Scientist: Which surface of U44-Liphistoxin-Lsp1a_1, a cysteine-rich protein from the spider Liphistius, does this antibody Fv cover? Numbers run sequentially along each chain.
Target: MKTLFLFLCVLLMIRQHSGAKFCTTSKDCSSQECCVQPDRAADYRQCEELGKPGDYCVLNNTPNKDGVYSGTCPCEQATICRHPCKYCFLPNCEVKENV
Starting antibody, heavy chain then light chain: VH: DVQLVESGGGLVQPGGSRKLSCAASGFSVYSYPMHWVRQAPEMGLEWVAYIGAFTDEIYYGDTVKGRFTISRDNPKNTLFLQMTSLRSEDTAMYYCARSWRYGRSRPPPIEYWGQGTSVTVSS VL: NIMLTQSPSSLAVSAGERVTMSCKSTQSVVNKYNKKNYLAWYQQKPGQSPKLLIYWGSTRDSGVPDRFTGSGSGTDFTLTINSVQPEDLAVYYCHQFYMLPTFGGGTKLEIK

Co-folded model of the target and the binder:
Amino acid sequence: MKTLFLFLCVLLMIRQHSGAKFCTTSKDCSSQECCVQPDRAADYRQCEELGKPGDYCVLNNTPNKDGVYSGTCPCEQATICRHPCKYCFLPNCEVKENV
Amino acid sequence: DVQLVESGGGLVQPGGSRKLSCAASGFSVYSYPMHWVRQAPEMGLEWVAYIGAFTDEIYYGDTVKGRFTISRDNPKNTLFLQMTSLRSEDTAMYYCARSWRYGRSRPPPIEYWGQGTSVTVSS
Amino acid sequence: NIMLTQSPSSLAVSAGERVTMSCKSTQSVVNKYNKKNYLAWYQQKPGQSPKLLIYWGSTRDSGVPDRFTGSGSGTDFTLTINSVQPEDLAVYYCHQFYMLPTFGGGTKLEIK
Repeated sequence: MKTLFLFLCVLLMIRQHSGAKFCTTSKDCSSQECCVQPDRAADYRQCEELGKPGDYCVLNNTPNKDGVYSGTCPCEQATICRHPCKYCFLPNCEVKENV
Repeated sequence: DVQLVESGGGLVQPGGSRKLSCAASGFSVYSYPMHWVRQAPEMGLEWVAYIGAFTDEIYYGDTVKGRFTISRDNPKNTLFLQMTSLRSEDTAMYYCARSWRYGRSRPPPIEYWGQGTSVTVSS
Repeated sequence: NIMLTQSPSSLAVSAGERVTMSCKSTQSVVNKYNKKNYLAWYQQKPGQSPKLLIYWGSTRDSGVPDRFTGSGSGTDFTLTINSVQPEDLAVYYCHQFYMLPTFGGGTKLEIK
């Protein structure tokens, strides 16, 4: 029981570590990523993909002085973060009509 | 371990006020979307309020808008629900709940629930 | 607001039987960009808090047995339990999070 639980936890940690590049600033990430601190309590920062069409986003999401975003990356360049409708629940990345 | 522990329930008279607390551990309440959901004794689940991750974006259910206020104290890692002008139909078990961290699951569904705190509005 | 109507309101089956239950929404819960259904299913066992089973209409949450299957799209959704176990005694709720969150009225499952 404990051994299986520990093994599962290690696999989850390995997967997250393998799937994410640690960063100091967004310059450490690819052009389709940004450097994010995923939790205020986390002591690490990692590269994550920019928001794609339909992804939840934070309105007015700006990085800190080191180019690091809190919680989530901004939307990718072809999109903009806005509410999809007047009564829709949360904002998402929407395709711009004119770039 | 993610834990959510609600407190502050009890008996209150109609028209009264009550502030519920939800102590969180294993994560920062500022870093995840947080909800209050209630369940009256004979009824199903009813969503009450939402506060967004890394923002003060707040939404309320129509039945509580103007009477309830969701808030959080980030240093104490605690979510609150301030209830005023309580009515008998507000009698319910109140759950504190957390959605997933923002990521590729968008928007994230509610995943973690506390055990609830009971509020009874009765003369 | 989007209303969710669940049916049946309750049912009783023997262990090992296949069960289906329905959730219908008054409006589509599909995001036009990512094509995902913003619908989830929750299980609430007696005396317990709700537990997430299915999200995006058909994706099982981690640790949920594969006997639970979510299907459907747009406005019509189904939860299926292929071989009901005694521990599946619960009320099952559908939930949409496309607009202001709402829950269905629930389907109570009893095991004979």

Colleague: The heavy chain covers the target's P38-D39-R40 loop, Y56, V58 and the S70-G71-T72 stretch. Its R101 and R106 pair with the target's acidic E48 and D55. The light chain sits over G54, Y87, C88 and E94, and both chains meet at target F89. No experiment stands behind any of this: the structures and the binding effects are both computed.

Scientist: Take heavy Y102W + light N34L. Heavy Y102 lies against target Y56 and T72, and light N34 hydrogen-bonds to the backbone of target G54.

Colleague: This mutant is predicted to be tolerated, with no real change, so the parent sequence stays. W102 keeps Y56 and trades T72 for L90. L34 still rests on G54 but loses the hydrogen bond. Tryptophan is also a large aromatic, which probably preserves the contact at 102.

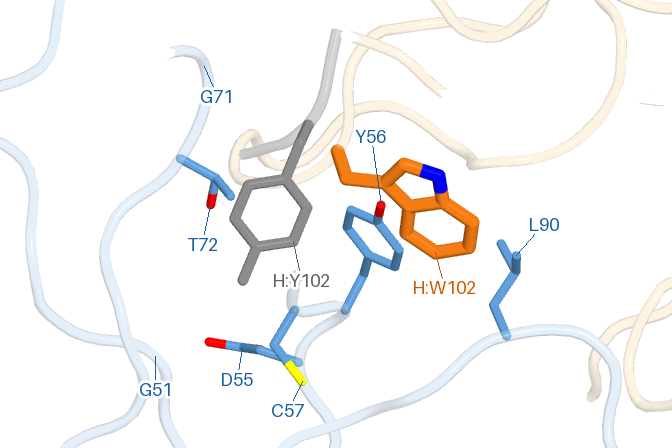
Heavy Y102W, old side chain gray and new one orange, with target G51, D55, Y56, C57, G71, T72 and L90 in blue. The close-ups each come from a single predicted structure, whose polar contacts are dashed; the description keeps to bonds found in a majority of the models.

Scientist: What about heavy R106L + light F97Y? R106 forms a salt bridge with target D55 and also touches Y56, while F97 only grazes F89.

Colleague: Again the prediction is neutral, and the parent sequence is kept. L106 merely brushes target G54, and Y97 grazes F89 as before. Leucine has no charge to offer D55, so that salt bridge seems to carry little weight here, unless Y97 compensates.

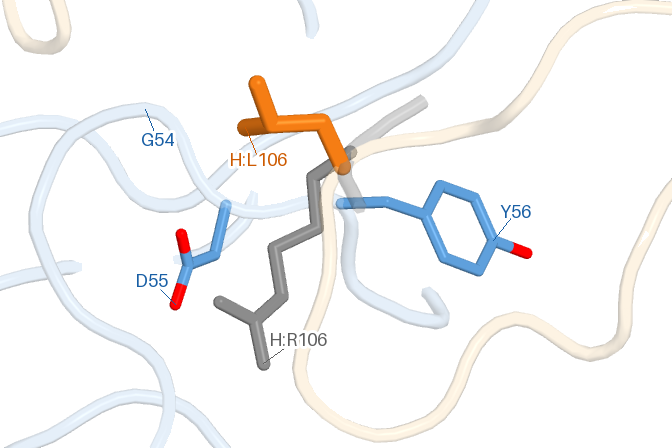
Heavy R106L with target G54, D55 and Y56.

Scientist: And heavy P33N + F54L? P33 has no lasting contact; F54 rests on target S70 and G71.

Colleague: This one is predicted to be advantageous and becomes the parent sequence. The pose shifts: L54 now reaches target Y56, V58 and G71, and heavy Y30 gains A41, while N33 still touches nothing for long. The smaller leucine may settle better among these residues, but the two mutations are not separated.

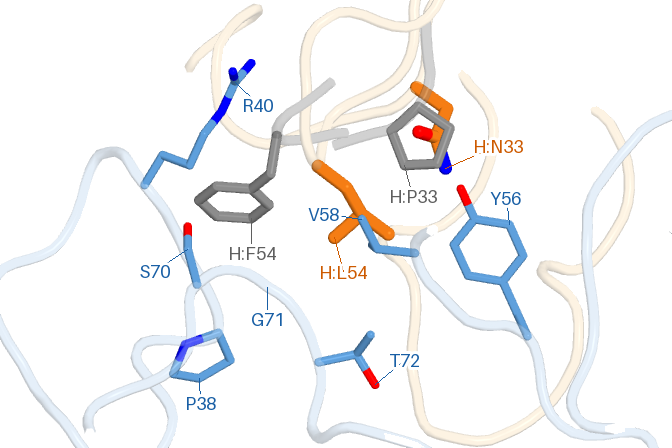
Heavy F54L and P33N with target P38, R40, Y56, V58, S70, G71 and T72.

Scientist: Now heavy R106N + light Y98L. In this parent, R106 just grazes target Y56. Y98 lies against P84 and C88 and shares a backbone-to-backbone hydrogen bond with F89.

Colleague: The pair is predicted to be damaging, so the parent sequence stands. N106 makes no lasting contact, and L98 only skims F89. The larger loss is at light 98, where leucine lacks the aromatic ring, though N106 may contribute.

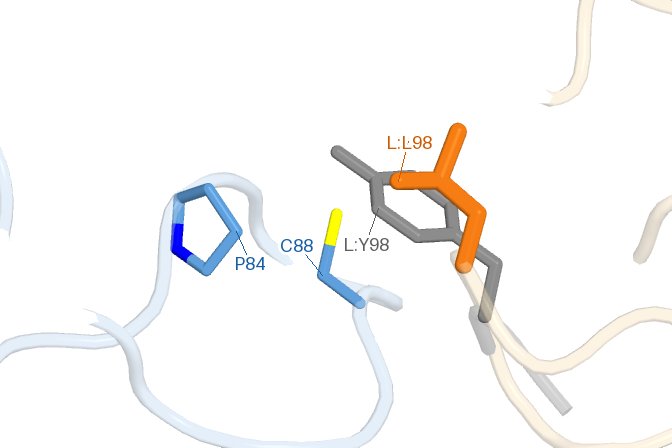
Light Y98L with target P84 and C88.

Scientist: Consider heavy L54I + T55W. L54 touches target Y56, V58 and G71; T55 skims R40 and V58.

Colleague: Tolerated, by the prediction, and not carried forward. I54 keeps V58 and G71, drops Y56 and gains a hydrogen bond from its own backbone to R40. W55 rests on V58. Isoleucine is close to leucine in size and greasiness, which fits the lack of change.

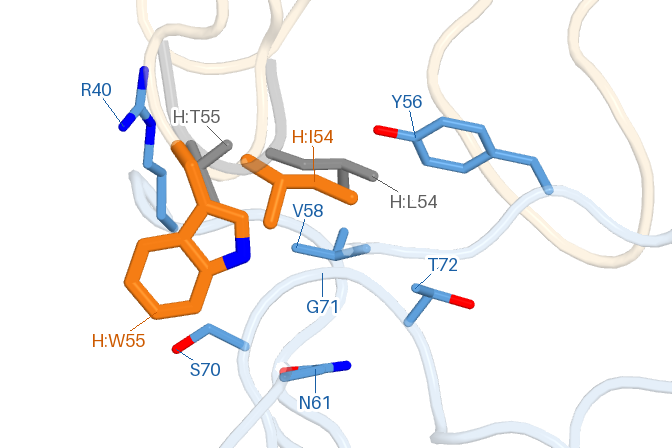
Heavy L54I and T55W with target R40, Y56, V58, N61, S70, G71 and T72.

Scientist: Next, heavy Y30G + Y50W + L54W + R106F. Y30 rests on target R40 and A41 and its backbone bonds to R40. Y50 lies on F89, L54 is as before, and R106 grazes Y56.

Colleague: That mutant is predicted to be damaging; the parent sequence remains. The pose moves. G30 keeps only its backbone bond, W50 adds L90, W54 spreads over D39, R40, S70 and G71, and F106 skims D55. Glycine has no side chain to cover R40 and A41, which may matter, but four mutations changed together.

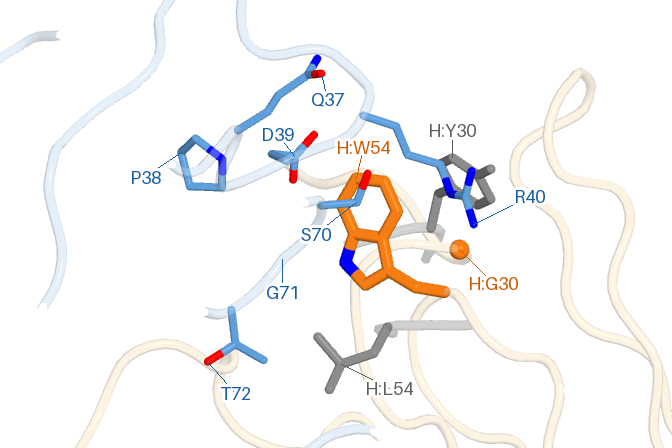
Heavy L54W and Y30G with target Q37, P38, D39, R40, S70, G71 and T72.

Scientist: How does heavy Y102N + light L100P fare? Here Y102 has no lasting contact, and L100 grazes target Y87 and F89.

Colleague: It is predicted to be strongly damaging, and the parent sequence is unchanged. Yet N102 brushes several target residues, including Y56 and T72, and P100 rests on Y87 and F89. Heavy Y30 does lose A41 and its backbone bond to R40, but the contacts don't explain so large a drop.

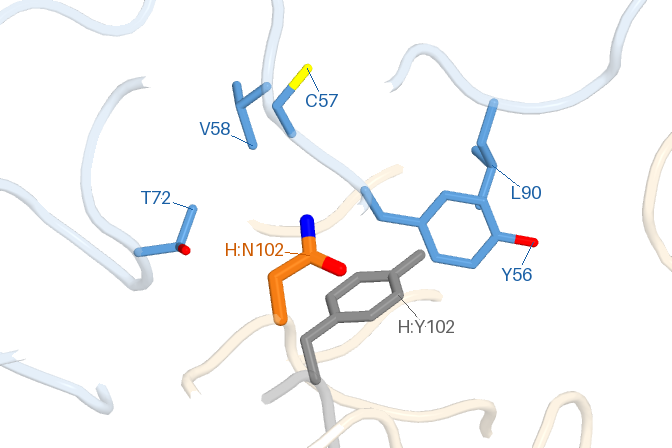
Heavy Y102N with target Y56, C57, V58, T72 and L90.

Scientist: Then heavy G52Y + light Y98V. G52 skims target R40, and Y98 still holds P84, C88 and the backbone of F89.

Colleague: Strongly damaging is the prediction, so nothing carries over. Y52 finds V58, but V98 only grazes C88 and F89, and its backbone bond is gone. Valine is small and has no ring, a likely part of the loss; the bulk added at 52 could be another.

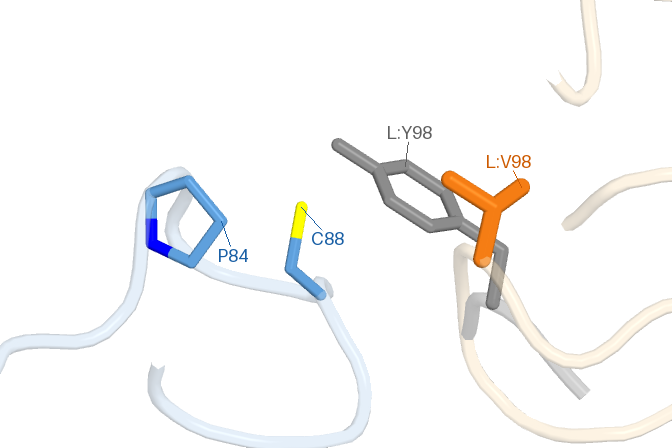
Light Y98V with target P84 and C88.

Scientist: Heavy S31D + S105P + I110K with light M99K? S31 hydrogen-bonds to target D39, S105 grazes D55 and Y56, I110 touches nothing lasting, and M99 lies against C85, Y87 and C88.

Colleague: Together they are predicted to be advantageous, and this mutant is the new parent sequence. The pose shifts. D31 bonds to the backbone of R40, P105 rests on E48, K110 stays free, and K99 lightly touches C85 through F89. Heavy N33 now hydrogen-bonds to Y56, and H35 meets F89. D31 sits near D39, a like charge, so the gain probably comes from elsewhere, but no single mutation can be credited.

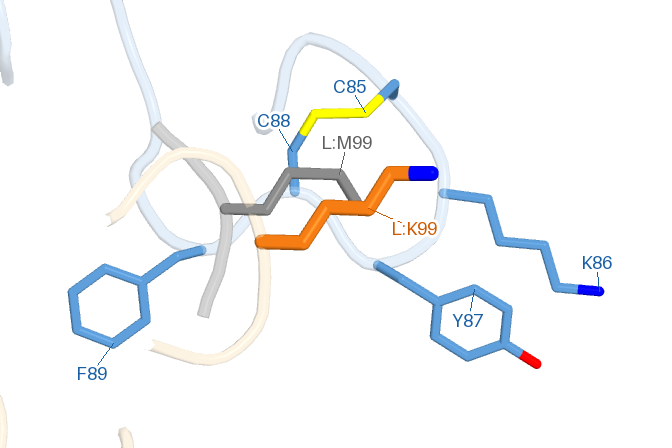
Light M99K with target C85, K86, Y87, C88 and F89.

Scientist: Try heavy F27R + light P101M. F27 grazes target D39; P101 rests on F89.

Colleague: The prediction is damaging, and the parent sequence holds. R27 does form a salt bridge with D39, as opposite charges would, and M101 stays on F89. Elsewhere, heavy H35 leaves F89 and R106 loses its salt bridge with E49, which may outweigh the new one.

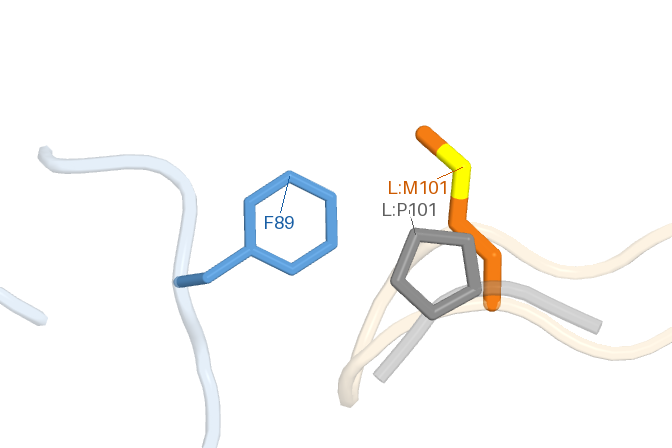
Light P101M with target F89.

Scientist: Heavy F27E + D31R + Y102H with light Y98N is next. F27 skims target D39, and D31 touches D39 and bonds to the backbone of R40. Y102 lies on Y56 and L90, and Y98 on C85 and C88, with its backbone bond to F89.

Colleague: This is predicted to be strongly damaging, so the parent sequence stays. E27 touches nothing lasting, R31 turns to P38 and G71, and H102 keeps Y56 and L90. N98 only brushes F89. Swapping a ring for a small polar group at 98 probably hurts, though its share is unknown.

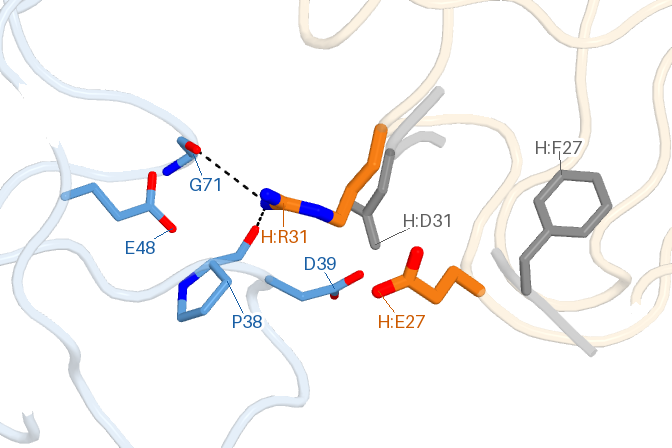
Heavy D31R and F27E, with the old binder laid onto the new pose, and target P38, D39, E48 and G71.

Scientist: And heavy P105I + light Y98K? P105 rests on target E48; Y98 is as just described.

Colleague: Damaging, the prediction says, and not adopted. I105 moves to P38. K98 keeps the backbone bond to F89 but loses C85 and C88. That hints that the aromatic ring matters beyond the backbone bond, with the caveat that 105 changed too.

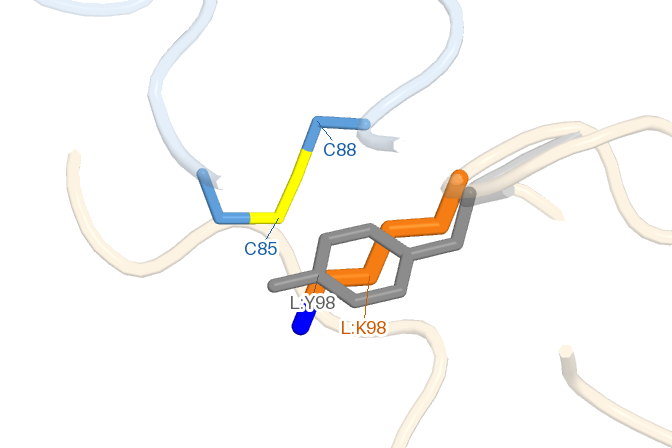
Light Y98K with target C85 and C88.

Scientist: What of heavy Y59S + light Y33F? Y59 lies on target F89, and Y33 on E94.

Colleague: The mutant is predicted to be tolerated, and the parent sequence continues. S59 and F33 only graze those same residues. Serine is far smaller than tyrosine, so the contact at 59 appears to add little.

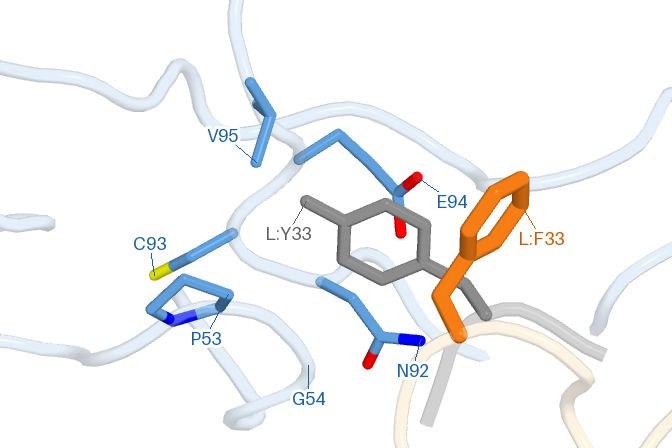
Light Y33F with target P53, G54, N92, C93, E94 and V95.

Scientist: Heavy L54Y + light K99R? L54 now touches target V58 and S70, while K99 skims C85 through F89.

Colleague: Another neutral prediction, with no change of parent. Y54 keeps both contacts, adds G71 and hydrogen-bonds to its backbone; R99 rests on Y87. Arginine preserves the positive charge at 99, which fits the result.

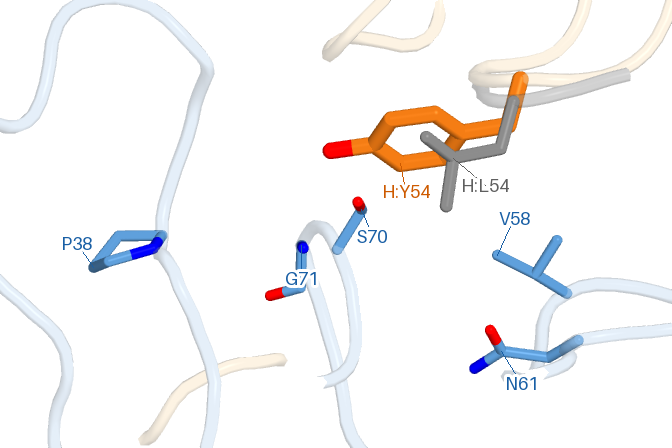
Heavy L54Y with target P38, V58, N61, S70 and G71.

Scientist: Consider heavy D31W + Y32R. D31 touches target D39 and bonds to the backbone of R40; Y32 hydrogen-bonds to D39 and lies against it.

Colleague: It is predicted to be advantageous, and it becomes the parent sequence. W31 spreads across Q37, P38, D39, R40, S70 and G71, while R32 has no lasting contact. The broad aromatic side chain likely covers more surface and takes a like charge away from D39, though R32 came with it.

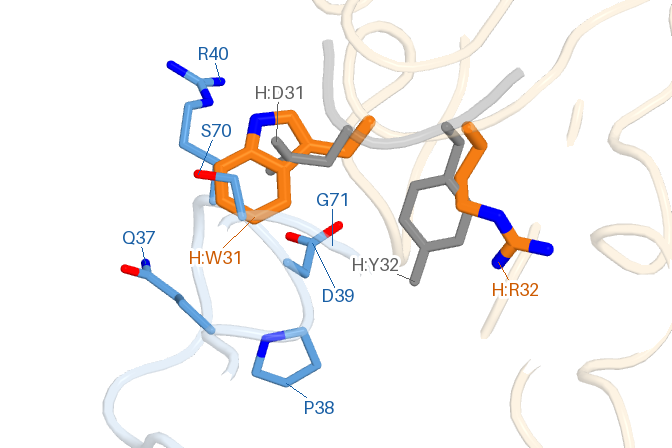
Heavy D31W and Y32R with target Q37, P38, D39, R40, S70 and G71.

Scientist: Light N34L + L100V? N34 bonds to the backbone of target G54 and rests on it; L100 grazes Y87 and F89.

Colleague: Tolerated, according to the prediction, and left out of the parent. L34 lies on P53 and G54, and V100 still skims Y87. Apolar contact may stand in for the lost hydrogen bond at 34.

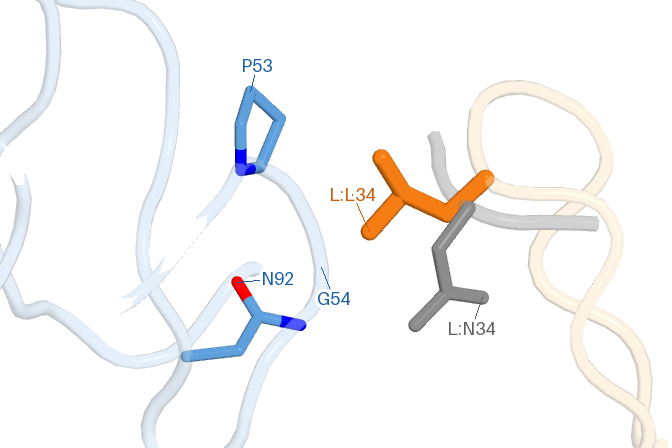
Light N34L with target P53, G54 and N92.

Scientist: How about heavy N33Y + Y59F? N33 hydrogen-bonds to target Y56, and Y59 lies on F89.

Colleague: The pair is predicted to be damaging; the parent sequence stays. Y33 covers Y56, F89 and L90, but F59 loses its contact, R101 leaves Y56 and R106 loses E49. The bulkier side chain at 33 may disturb its neighbours, although the two mutations are not separated.

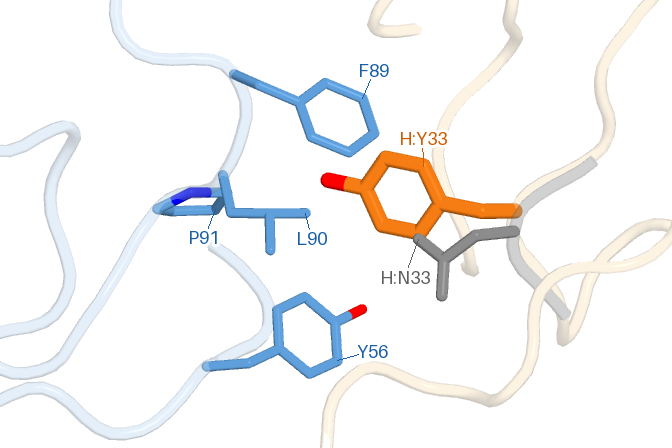
Heavy N33Y with target Y56, F89, L90 and P91.

Scientist: Heavy W31S + N33P + L54F with light K99M? W31 spans target Q37 to R40 plus S70 and G71, N33 bonds to Y56, L54 rests on S70, and K99 on Y87.

Colleague: Damaging, as predicted, so the parent sequence is retained. S31 reaches only D39 and the backbone of R40, and P33 just grazes Y56. F54 adds G71, and M99 adds C85 and C88. Serine is too small to cover what tryptophan does, a plausible part of the loss among four mutations.

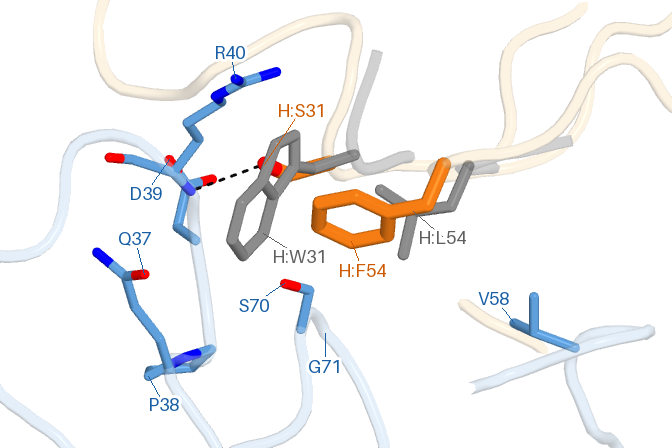
Heavy W31S and L54F with target Q37, P38, D39, R40, V58, S70 and G71.

Scientist: So which design is best overall?

Colleague: The parent sequence that gained D31W + Y32R. Against the start it carries heavy S31W, Y32R, P33N, F54L, S105P and I110K, plus light M99K, and it is predicted to be far better.
Final antibody, heavy chain then light chain: VH: DVQLVESGGGLVQPGGSRKLSCAASGFSVYWRNMHWVRQAPEMGLEWVAYIGALTDEIYYGDTVKGRFTISRDNPKNTLFLQMTSLRSEDTAMYYCARSWRYGRPRPPPKEYWGQGTSVTVSS VL: NIMLTQSPSSLAVSAGERVTMSCKSTQSVVNKYNKKNYLAWYQQKPGQSPKLLIYWGSTRDSGVPDRFTGSGSGTDFTLTINSVQPEDLAVYYCHQFYKLPTFGGGTKLEIK

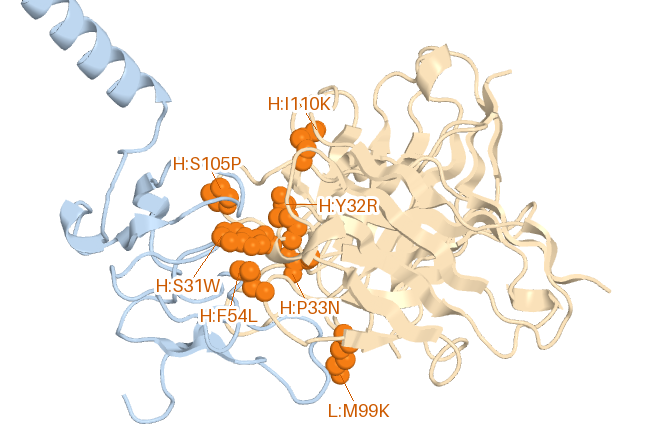
The whole final complex, target pale blue and binder pale orange, with side chains that differ from the start as orange spheres.

Scientist: What does this target want from a binder?

Colleague: The predictions favor an aromatic anchor at light 98, against target C88 and F89. Leucine, valine, asparagine and lysine there all came with losses, each time beside another mutation. They also favor a broad aromatic at heavy 31, over the Q37-R40 loop and S70-G71; arginine and serine appear there only in losing combinations.

At heavy 33, a small polar asparagine that can reach target Y56 looks better than tyrosine or proline. Heavy 54 suits leucine, while isoleucine and tyrosine are tolerated; the phenylalanine and tryptophan mutants did worse, but in larger sets. At heavy 102, keep tyrosine or tryptophan near Y56 and L90, since asparagine and histidine sit in strongly damaging mutants. A positive charge at light 99 looks favorable, without being isolated.

Heavy 59 and light 34 are more forgiving. Heavy R106 can pair with target E49 and D55, yet leucine was tolerated there in the starting design, so its value is uncertain. Above all, avoid judging a mutation by added contacts alone: heavy N33Y gained some, and its mutant was still predicted to be worse.